The target was the bacterial exodeoxyribonuclease 7 small subunit.

Target sequence: MNKKLKITDEIKKLSFEEALSELEQIVENLERGDIELEDSISIYEKGVILKAHCEDKLKTAKMKIDKIISHPDGDFSSEPLDEI

Starting nanobody, numbered sequentially along the chain: EVQLLESGGGLVQPGGSLRLSCAASGRTSSTRTRGWFRQAPGKGREFVATIQLREGSTYYGDSVKGRFTISRDNSKNTAYLQMNSLRAEDTAVYYCAALNISLPRLTSPSLYRYWGQGTQVTVSS

Modelled complex:
């Protein structure tokens, strides 16, 4: 859907904390169950994309941490992420 | 824990203009959308306008499109509603609302967690 592509572009700009805060609000609204169906569908769709974005940010943060602990002489490399 | 305070309401003649302000305080960094709703006596809250605070994108109710303009000043945590060409049917209590979901067409009042106390706008000759 064209709406999903536009939402994805907007979400890519969000920090982890921004995306998580928005996701928390979405979950809270869905749990209350007092919103119209069309709005529920819209916020649910964004929630799926926000969740994926949060997961990507966490994976990126883990990779950066792994690089730091794998290079005591100050050079960065990506290969230690899968063996240590 | 976001607090919203509306100002700028009053009595105005048909065809006149008013500018409403909605100042936010508290944990404002998580809010993504500011909206204006209005409630005439004996009616439910009607969607007026929204603005996505980061993107600046706006959306308007059909009854106000072309006459009202929503804007924001993120450095002051304040949203504005410029109301031009006012009509008697615009008479209502205007409420500011805030939400930390950023989507262009969030028109349902039940989505909004944070509400101001409202400001009265009366359009009468």
């Amino acid at each position: 859907m064209n709406k999903k592509l536009k939402i994805t572009d907007e979400i890519k700009k969000l920090s982890f904390e921004e995306a998580l805060s928005e996701l928390e609000q979405i979950v809270e609204n869905l749990e209350r169950g007092d919103i119209e169906l069309e709005d529920s569908i819209s916020i649910y769709e964004k929630g799926v994309i926000l969740k994926a974005h949060c997961e990507d940010k966490l994976k990126t943060a883990k990779m950066k941490i792994d690089k730091i602990i794998s290079h005591p002489d100050g050079d960065f490399s990506s290969e230690p992420l899968d063996e240590i | 824990e976001v607090q919203l305070l509306e100002s700028g309401g009053g009595l105005v003649q048909p065809g006149g203009s008013l500018r409403l302000s909605c100042a936010a305080s508290g944990r404002t960094s998580s809010t993504r959308t500011r909206g204006w709703f209005r409630q005439a006596p004996g009616k439910g809250r009607e969607f007026v306008a929204t603005i996505q605070l980061r993107e600046g994108s706006t959306y308007y109710g059909d009854s106000v499109k072309g006459r009202f303009t929503i804007s924001r000043d993120n450095s002051k945590n304040t949203a504005y509603l410029q109301m031009n060409s006012l009509r008697a049917e615009d008479t209502a209590v205007y409420y500011c609302a805030a939400l930390n979901i950023s989507l262009p067409r969030l028109t349902s009042p039940s989505l909004y967690r944070y509400w101001g106390q409202g400001t009265q706008v009366t359009v009468s000759s």

All structures here were computed rather than measured, so every effect on binding is a prediction.

## Design 1: S108R

The binder bearing S108R was predicted to engage the target less tightly than the incumbent, the best design so far and at this point the starting nanobody. In CDR3, S108 had only grazed the target's E36 and D39. Arginine might seem a natural partner for those acids, but the variant had no reliable pose, leaving the loss unexplained.

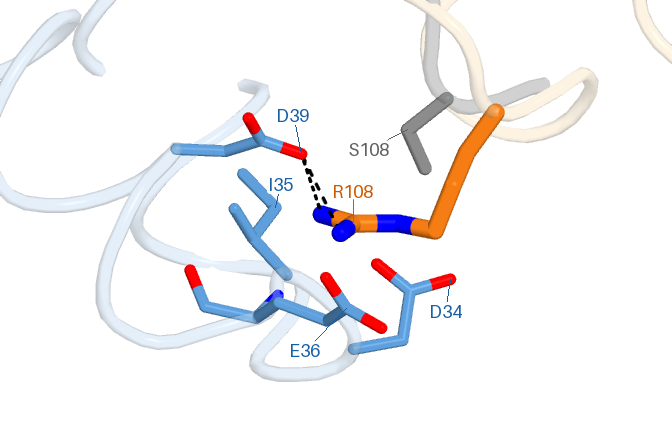
S108R near target D34, I35, E36 and D39, with the old side chain gray, the new one orange and target residues blue. In every panel, a dashed line is a polar contact in that particular model; the description keeps to bonds found in a majority of the models.

## Design 2: L111F

Owing to L111F, the modeled complex weakened greatly. L111, also in CDR3, had rested against the target's N29, I35 and D39. Phenylalanine is hydrophobic too, but its larger, rigid ring may not have fitted there. No trustworthy pose emerged to check this.

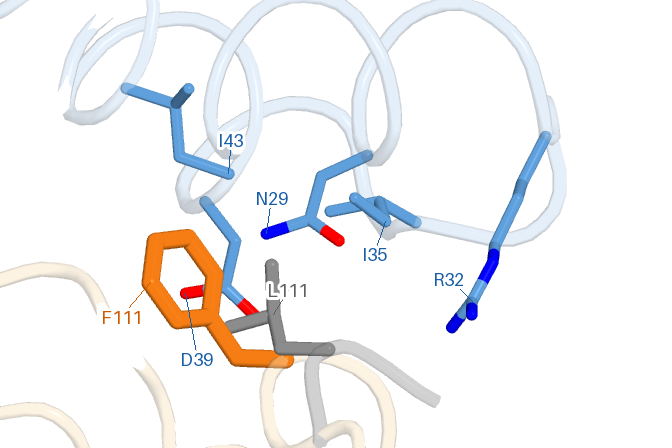
L111F beside target N29, R32, I35, D39 and I43.

## Design 3: R54H and N100L

With R54H and N100L in place, the binder was predicted to fall far short of the incumbent. R54 in CDR2 had formed a salt bridge with target E18, and N100 in CDR3 had leaned on target Q25. Histidine is shorter than arginine and mostly uncharged, while leucine replaces a polar amide with hydrocarbon. The pose was uncertain, and neither change could be blamed alone.

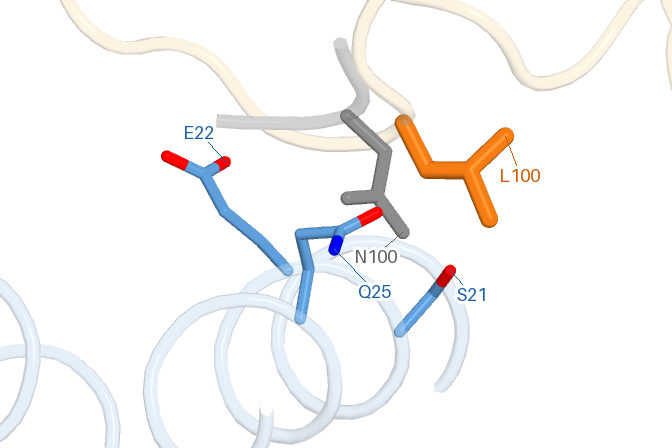
N100L, laid onto the earlier design's pose, near target S21, E22 and Q25.

## Design 4: L111H

When L111H was applied, the computed hold on the target weakened, and the binder could not be placed with confidence. Histidine put a polar ring where leucine had met target N29, I35 and D39. Together with the phenylalanine result, this suggested that rings suited the site poorly.

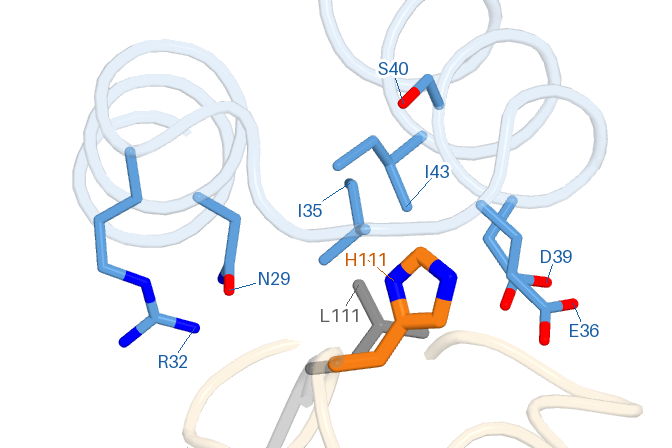
L111H, laid onto the earlier design's pose, among target residues including N29, I35, D39 and I43.

## Design 5: R54W and I101T

The binder bearing R54W and I101T was expected to bind far less tightly than the incumbent. Tryptophan could not reproduce R54's salt bridge to target E18, and threonine offered less hydrophobic surface than CDR3's I101, which had lain against target E22, Q25 and I26. Either loss could have mattered, and no dependable pose was found.

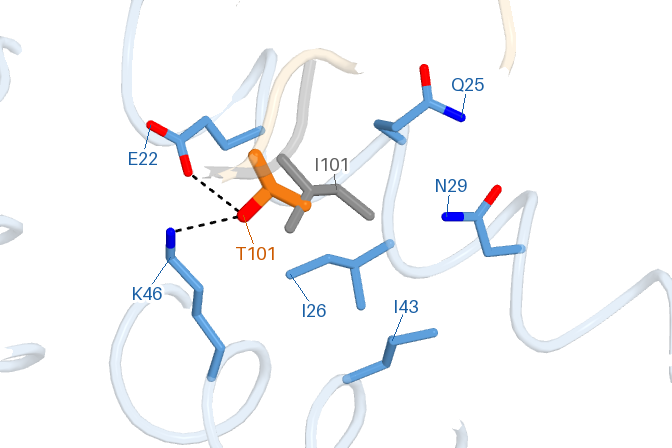
I101T facing target E22, Q25, I26, N29, I43 and K46.

## Design 6: N100G

Owing to N100G, the predicted complex strengthened greatly, and this design became the incumbent. Where asparagine had pressed on target Q25, glycine only brushed E22 and Q25. Elsewhere, the binder's R32 gained a hydrogen bond to the backbone of target E18, while its S110 lost one to the backbone of target D34.

Removing a side chain can help even when it costs a contact. Glycine takes little room and allows unusual backbone angles, so it may have let CDR3 settle more comfortably against the helical surface.

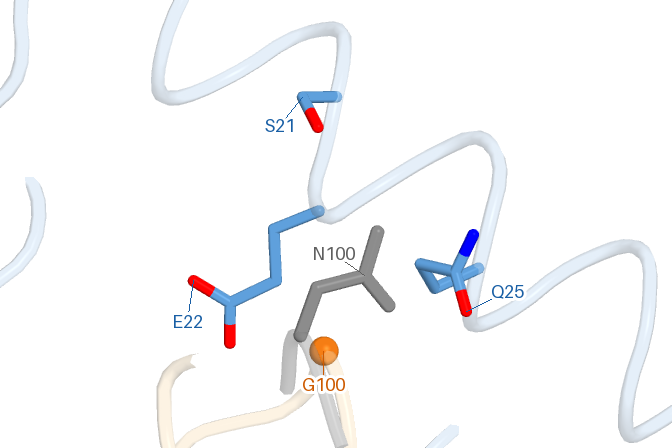
N100G near target S21, E22 and Q25.

## Design 7: S108R and L111I

With S108R and L111I in place, the binder outperformed the incumbent in the prediction, and both changes joined G100. In the incumbent, S108 had hydrogen-bonded to target D39. R108 instead lay along E36, E38 and D39 and formed salt bridges with E38 and D39, a sensible match for this acidic patch. I111 kept leucine's contact with D39 but lost the one with I35.

S108R alone had hurt the starting design, so its value may have depended on G100, I111 or both. The gain could be credited only to the pair.

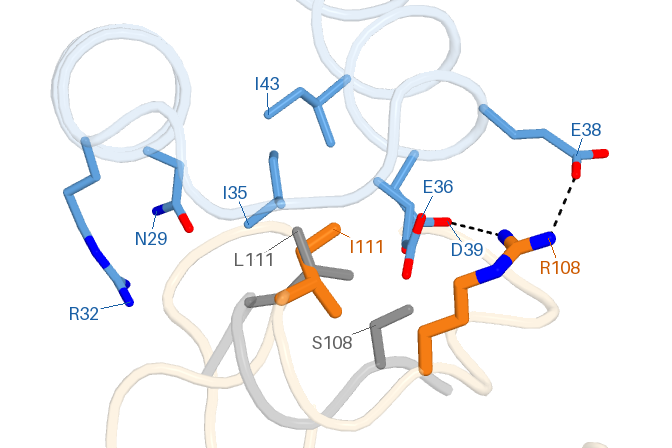
S108R and L111I with target residues including I35, E36, E38 and D39.

## Design 8: R108K

When R108K was applied, predicted binding weakened. Lysine kept the salt bridges to target E38 and D39 and added one to E36, yet it packed against E36 alone. Positive charge was apparently not the whole story: in this background, arginine's broad, flat guanidinium group may have covered the patch better.

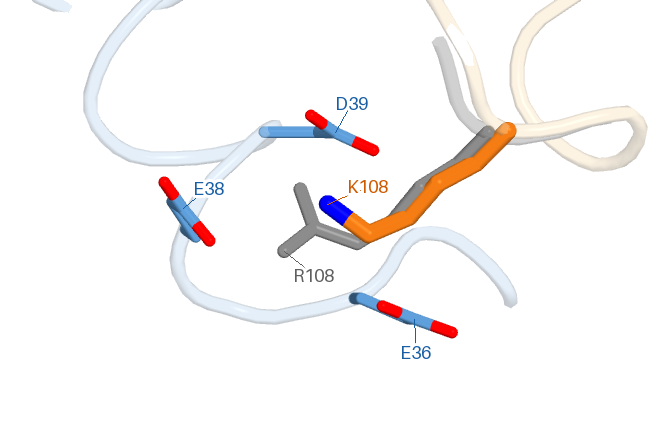
R108K beside target E36, E38 and D39.

## Design 9: L99T and I101S

The binder bearing L99T and I101S was predicted to grip the target far less tightly than the incumbent and had no convincing pose. L99 in CDR3 had only skimmed target N29, whereas I101 had nestled against Q25, I26, N29 and I43. Making I101 smaller and polar had now twice accompanied a large loss. That pointed to a need for hydrophobic bulk, although position 101 was never changed alone.

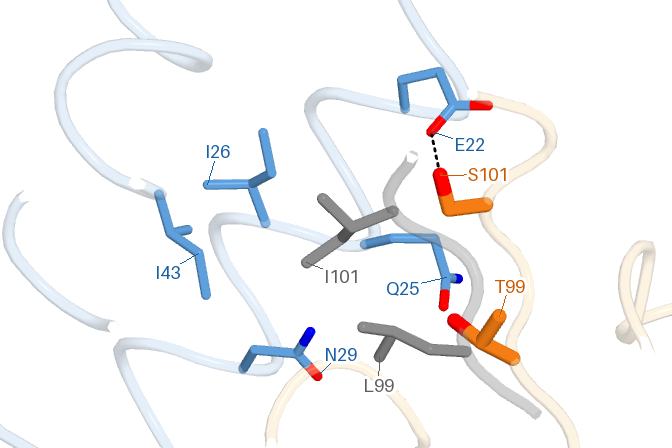
L99T and I101S near target E22, Q25, I26, N29 and I43.

## Design 10: G100L and S102I

Owing to G100L and S102I together, the computed complex weakened sharply and its pose became uncertain. G100 had sat close to target E22 and Q25, and CDR3's S102 had made backbone hydrogen bonds with E22 and K46. Such bonds need a close approach, which either bulkier side chain might have prevented.

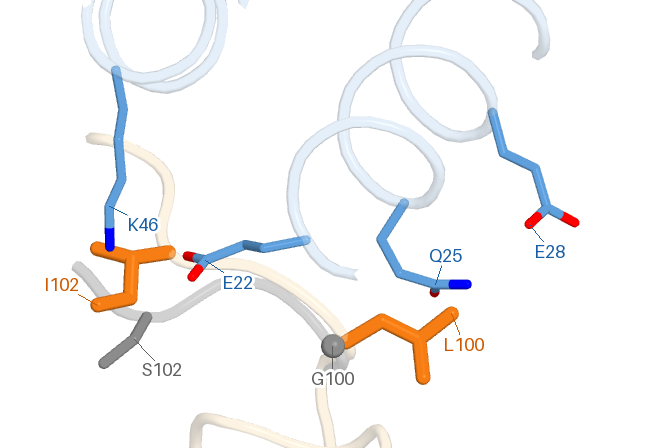
G100L and S102I, laid onto the earlier design's pose, near target E22, Q25, E28 and K46.

## Design 11: R54E

With R54E in place, the binder roughly matched the incumbent in predicted binding, and the change was not kept. R54 had made a salt bridge with target E18, hydrogen-bonded to the K13 backbone and touched L14. Glutamate made no lasting contact. The binder's R32 traded its hydrogen bond to the E18 backbone for one to target S21, I111 gained packing on target I35, and R108 lost packing on target D39.

Since even charge reversal was tolerated, R54's salt bridge seemed dispensable here. In hindsight, this cast more suspicion on N100L and I101T in the earlier pairs.

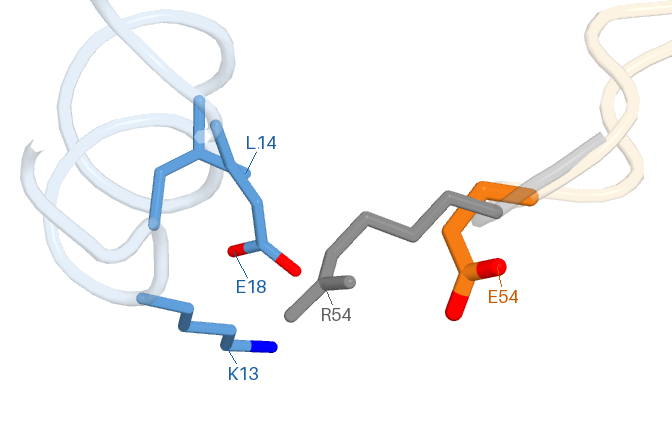
R54E near target K13, L14 and E18.

## Design 12: E55D

When E55D was applied, predicted binding stayed about the same, so the incumbent stood. E55 in CDR2 had touched target E10, putting like charges close together. The shorter aspartate made no steady contact, and the binder's R54 lost its packing on target L14. Relief from repulsion may have offset the lost packing, or this edge may simply have contributed little.

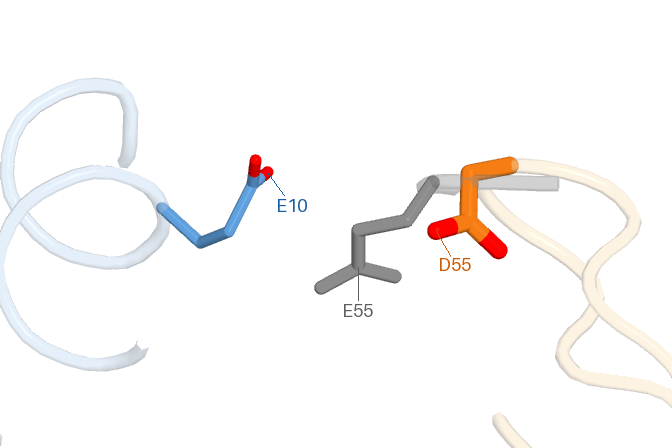
E55D near target E10.

## Design 13: S30L

The binder bearing S30L was predicted to engage the target more tightly than the incumbent, which it replaced. S30 in CDR1 had made no stable contact, but leucine reached target Q25. The binder's R32 also gained a hydrogen bond to target S21, while R108 lost packing on target D39. Those side effects had also appeared with the neutral R54E, so the new packing was the likelier source of the gain. Although glutamine is polar, its methylene groups give leucine a surface to rest on.

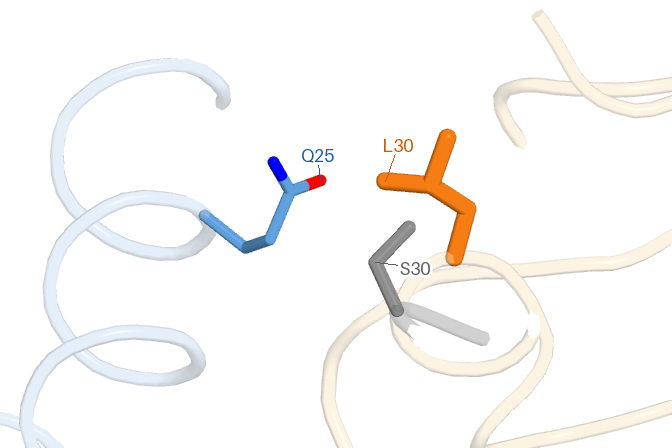
S30L beside target Q25.

## Design 14: L30N and G100H

Owing to L30N and G100H, the modeled complex became much weaker, with no reliable pose. Asparagine replaced the leucine that had packed on target Q25, and histidine put a ring where glycine had barely met E22 and Q25. The effects could not be separated, but crowding at position 100 would also fit both earlier designs with leucine there.

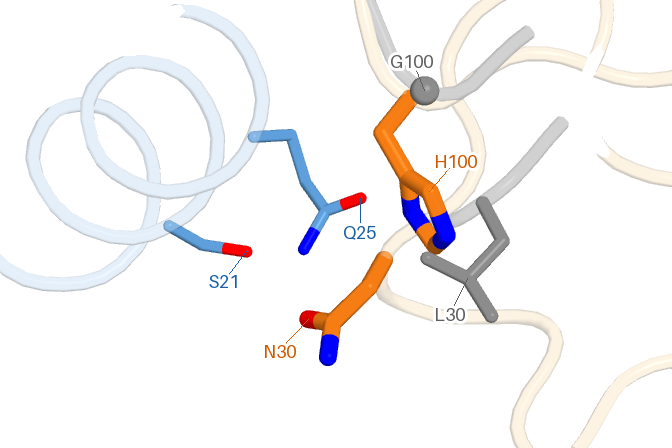
L30N and G100H near target S21 and Q25.

## Design 15: R27S

With R27S in place, the binder was predicted to perform about as well as the incumbent, which was retained. Neither arginine nor serine at this CDR1 position made steady contact with the target. Even against an acidic protein, a positive charge outside the interface seemed to add little.

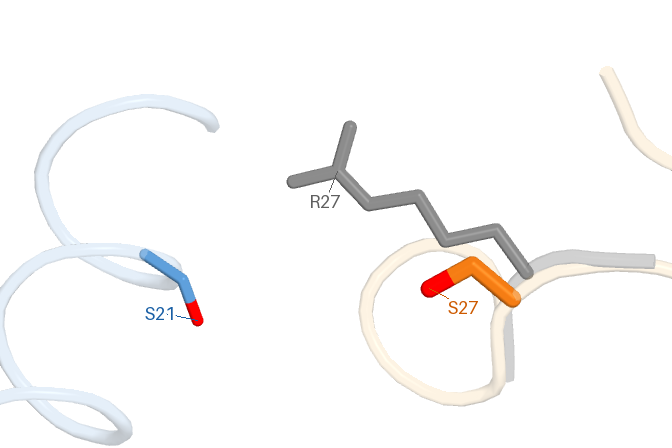
R27S with target S21.

## Design 16: S102K

When S102K was applied, the expected grip on the target weakened greatly, and no credible pose remained. Serine's hydrogen bonds to target E22 and K46 had run through its backbone, so lysine could in principle have kept them. Its long side chain may instead have crowded the site, as isoleucine may have done, and its charge may have repelled K46.

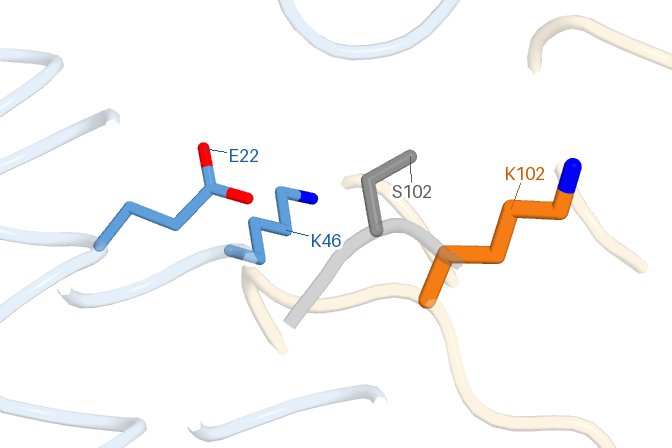
S102K near target E22 and K46.

## What the target wants from a binder

The best design came from Design 13 and carried S30L, N100G, S108R and L111I. It was predicted to bind far better than the start, with a confidently modeled interface.

Final sequence: EVQLLESGGGLVQPGGSLRLSCAASGRTSLTRTRGWFRQAPGKGREFVATIQLREGSTYYGDSVKGRFTISRDNSKNTAYLQMNSLRAEDTAVYYCAALGISLPRLTRPSIYRYWGQGTQVTVSS

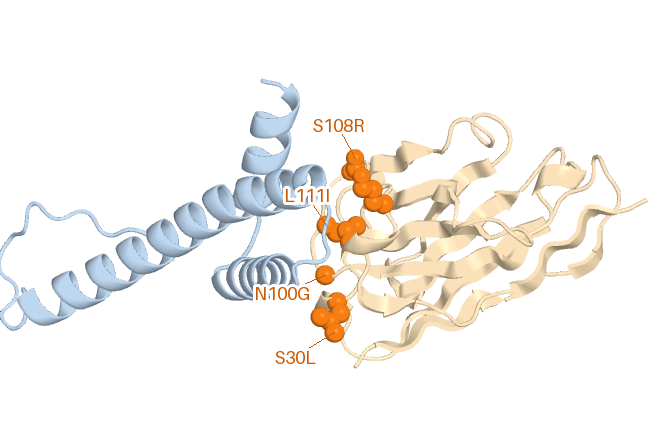
The whole final complex, with the target pale blue, the binder pale orange and side chains that differ from the start shown as orange spheres.

The predictions favored a CDR3 that alternated small and hydrophobic residues. Glycine suited position 100, and serine at 102 held backbone hydrogen bonds to target E22 and K46. I101 covered target Q25, I26, N29 and I43, while L103, never varied, lay on S42, I43 and K46. In CDR1, leucine at 30 added packing on target Q25.

Toward the target's acidic patch, the models preferred arginine at 108, bridging to E38 and D39, though this helped only alongside G100 and I111. Position 111 suited a branched aliphatic side chain against target I35 and D39. Other salt bridges, both untested, linked binder R32 to target E22 and binder R113 to target E28. Positions 27, 54 and 55 each tolerated a change without gain.

The predictions argued against rings at 111, lysine at 108 and a large side chain at 102. On the weaker evidence of paired changes, they also disfavored bulk at 100 and small polar residues at 101.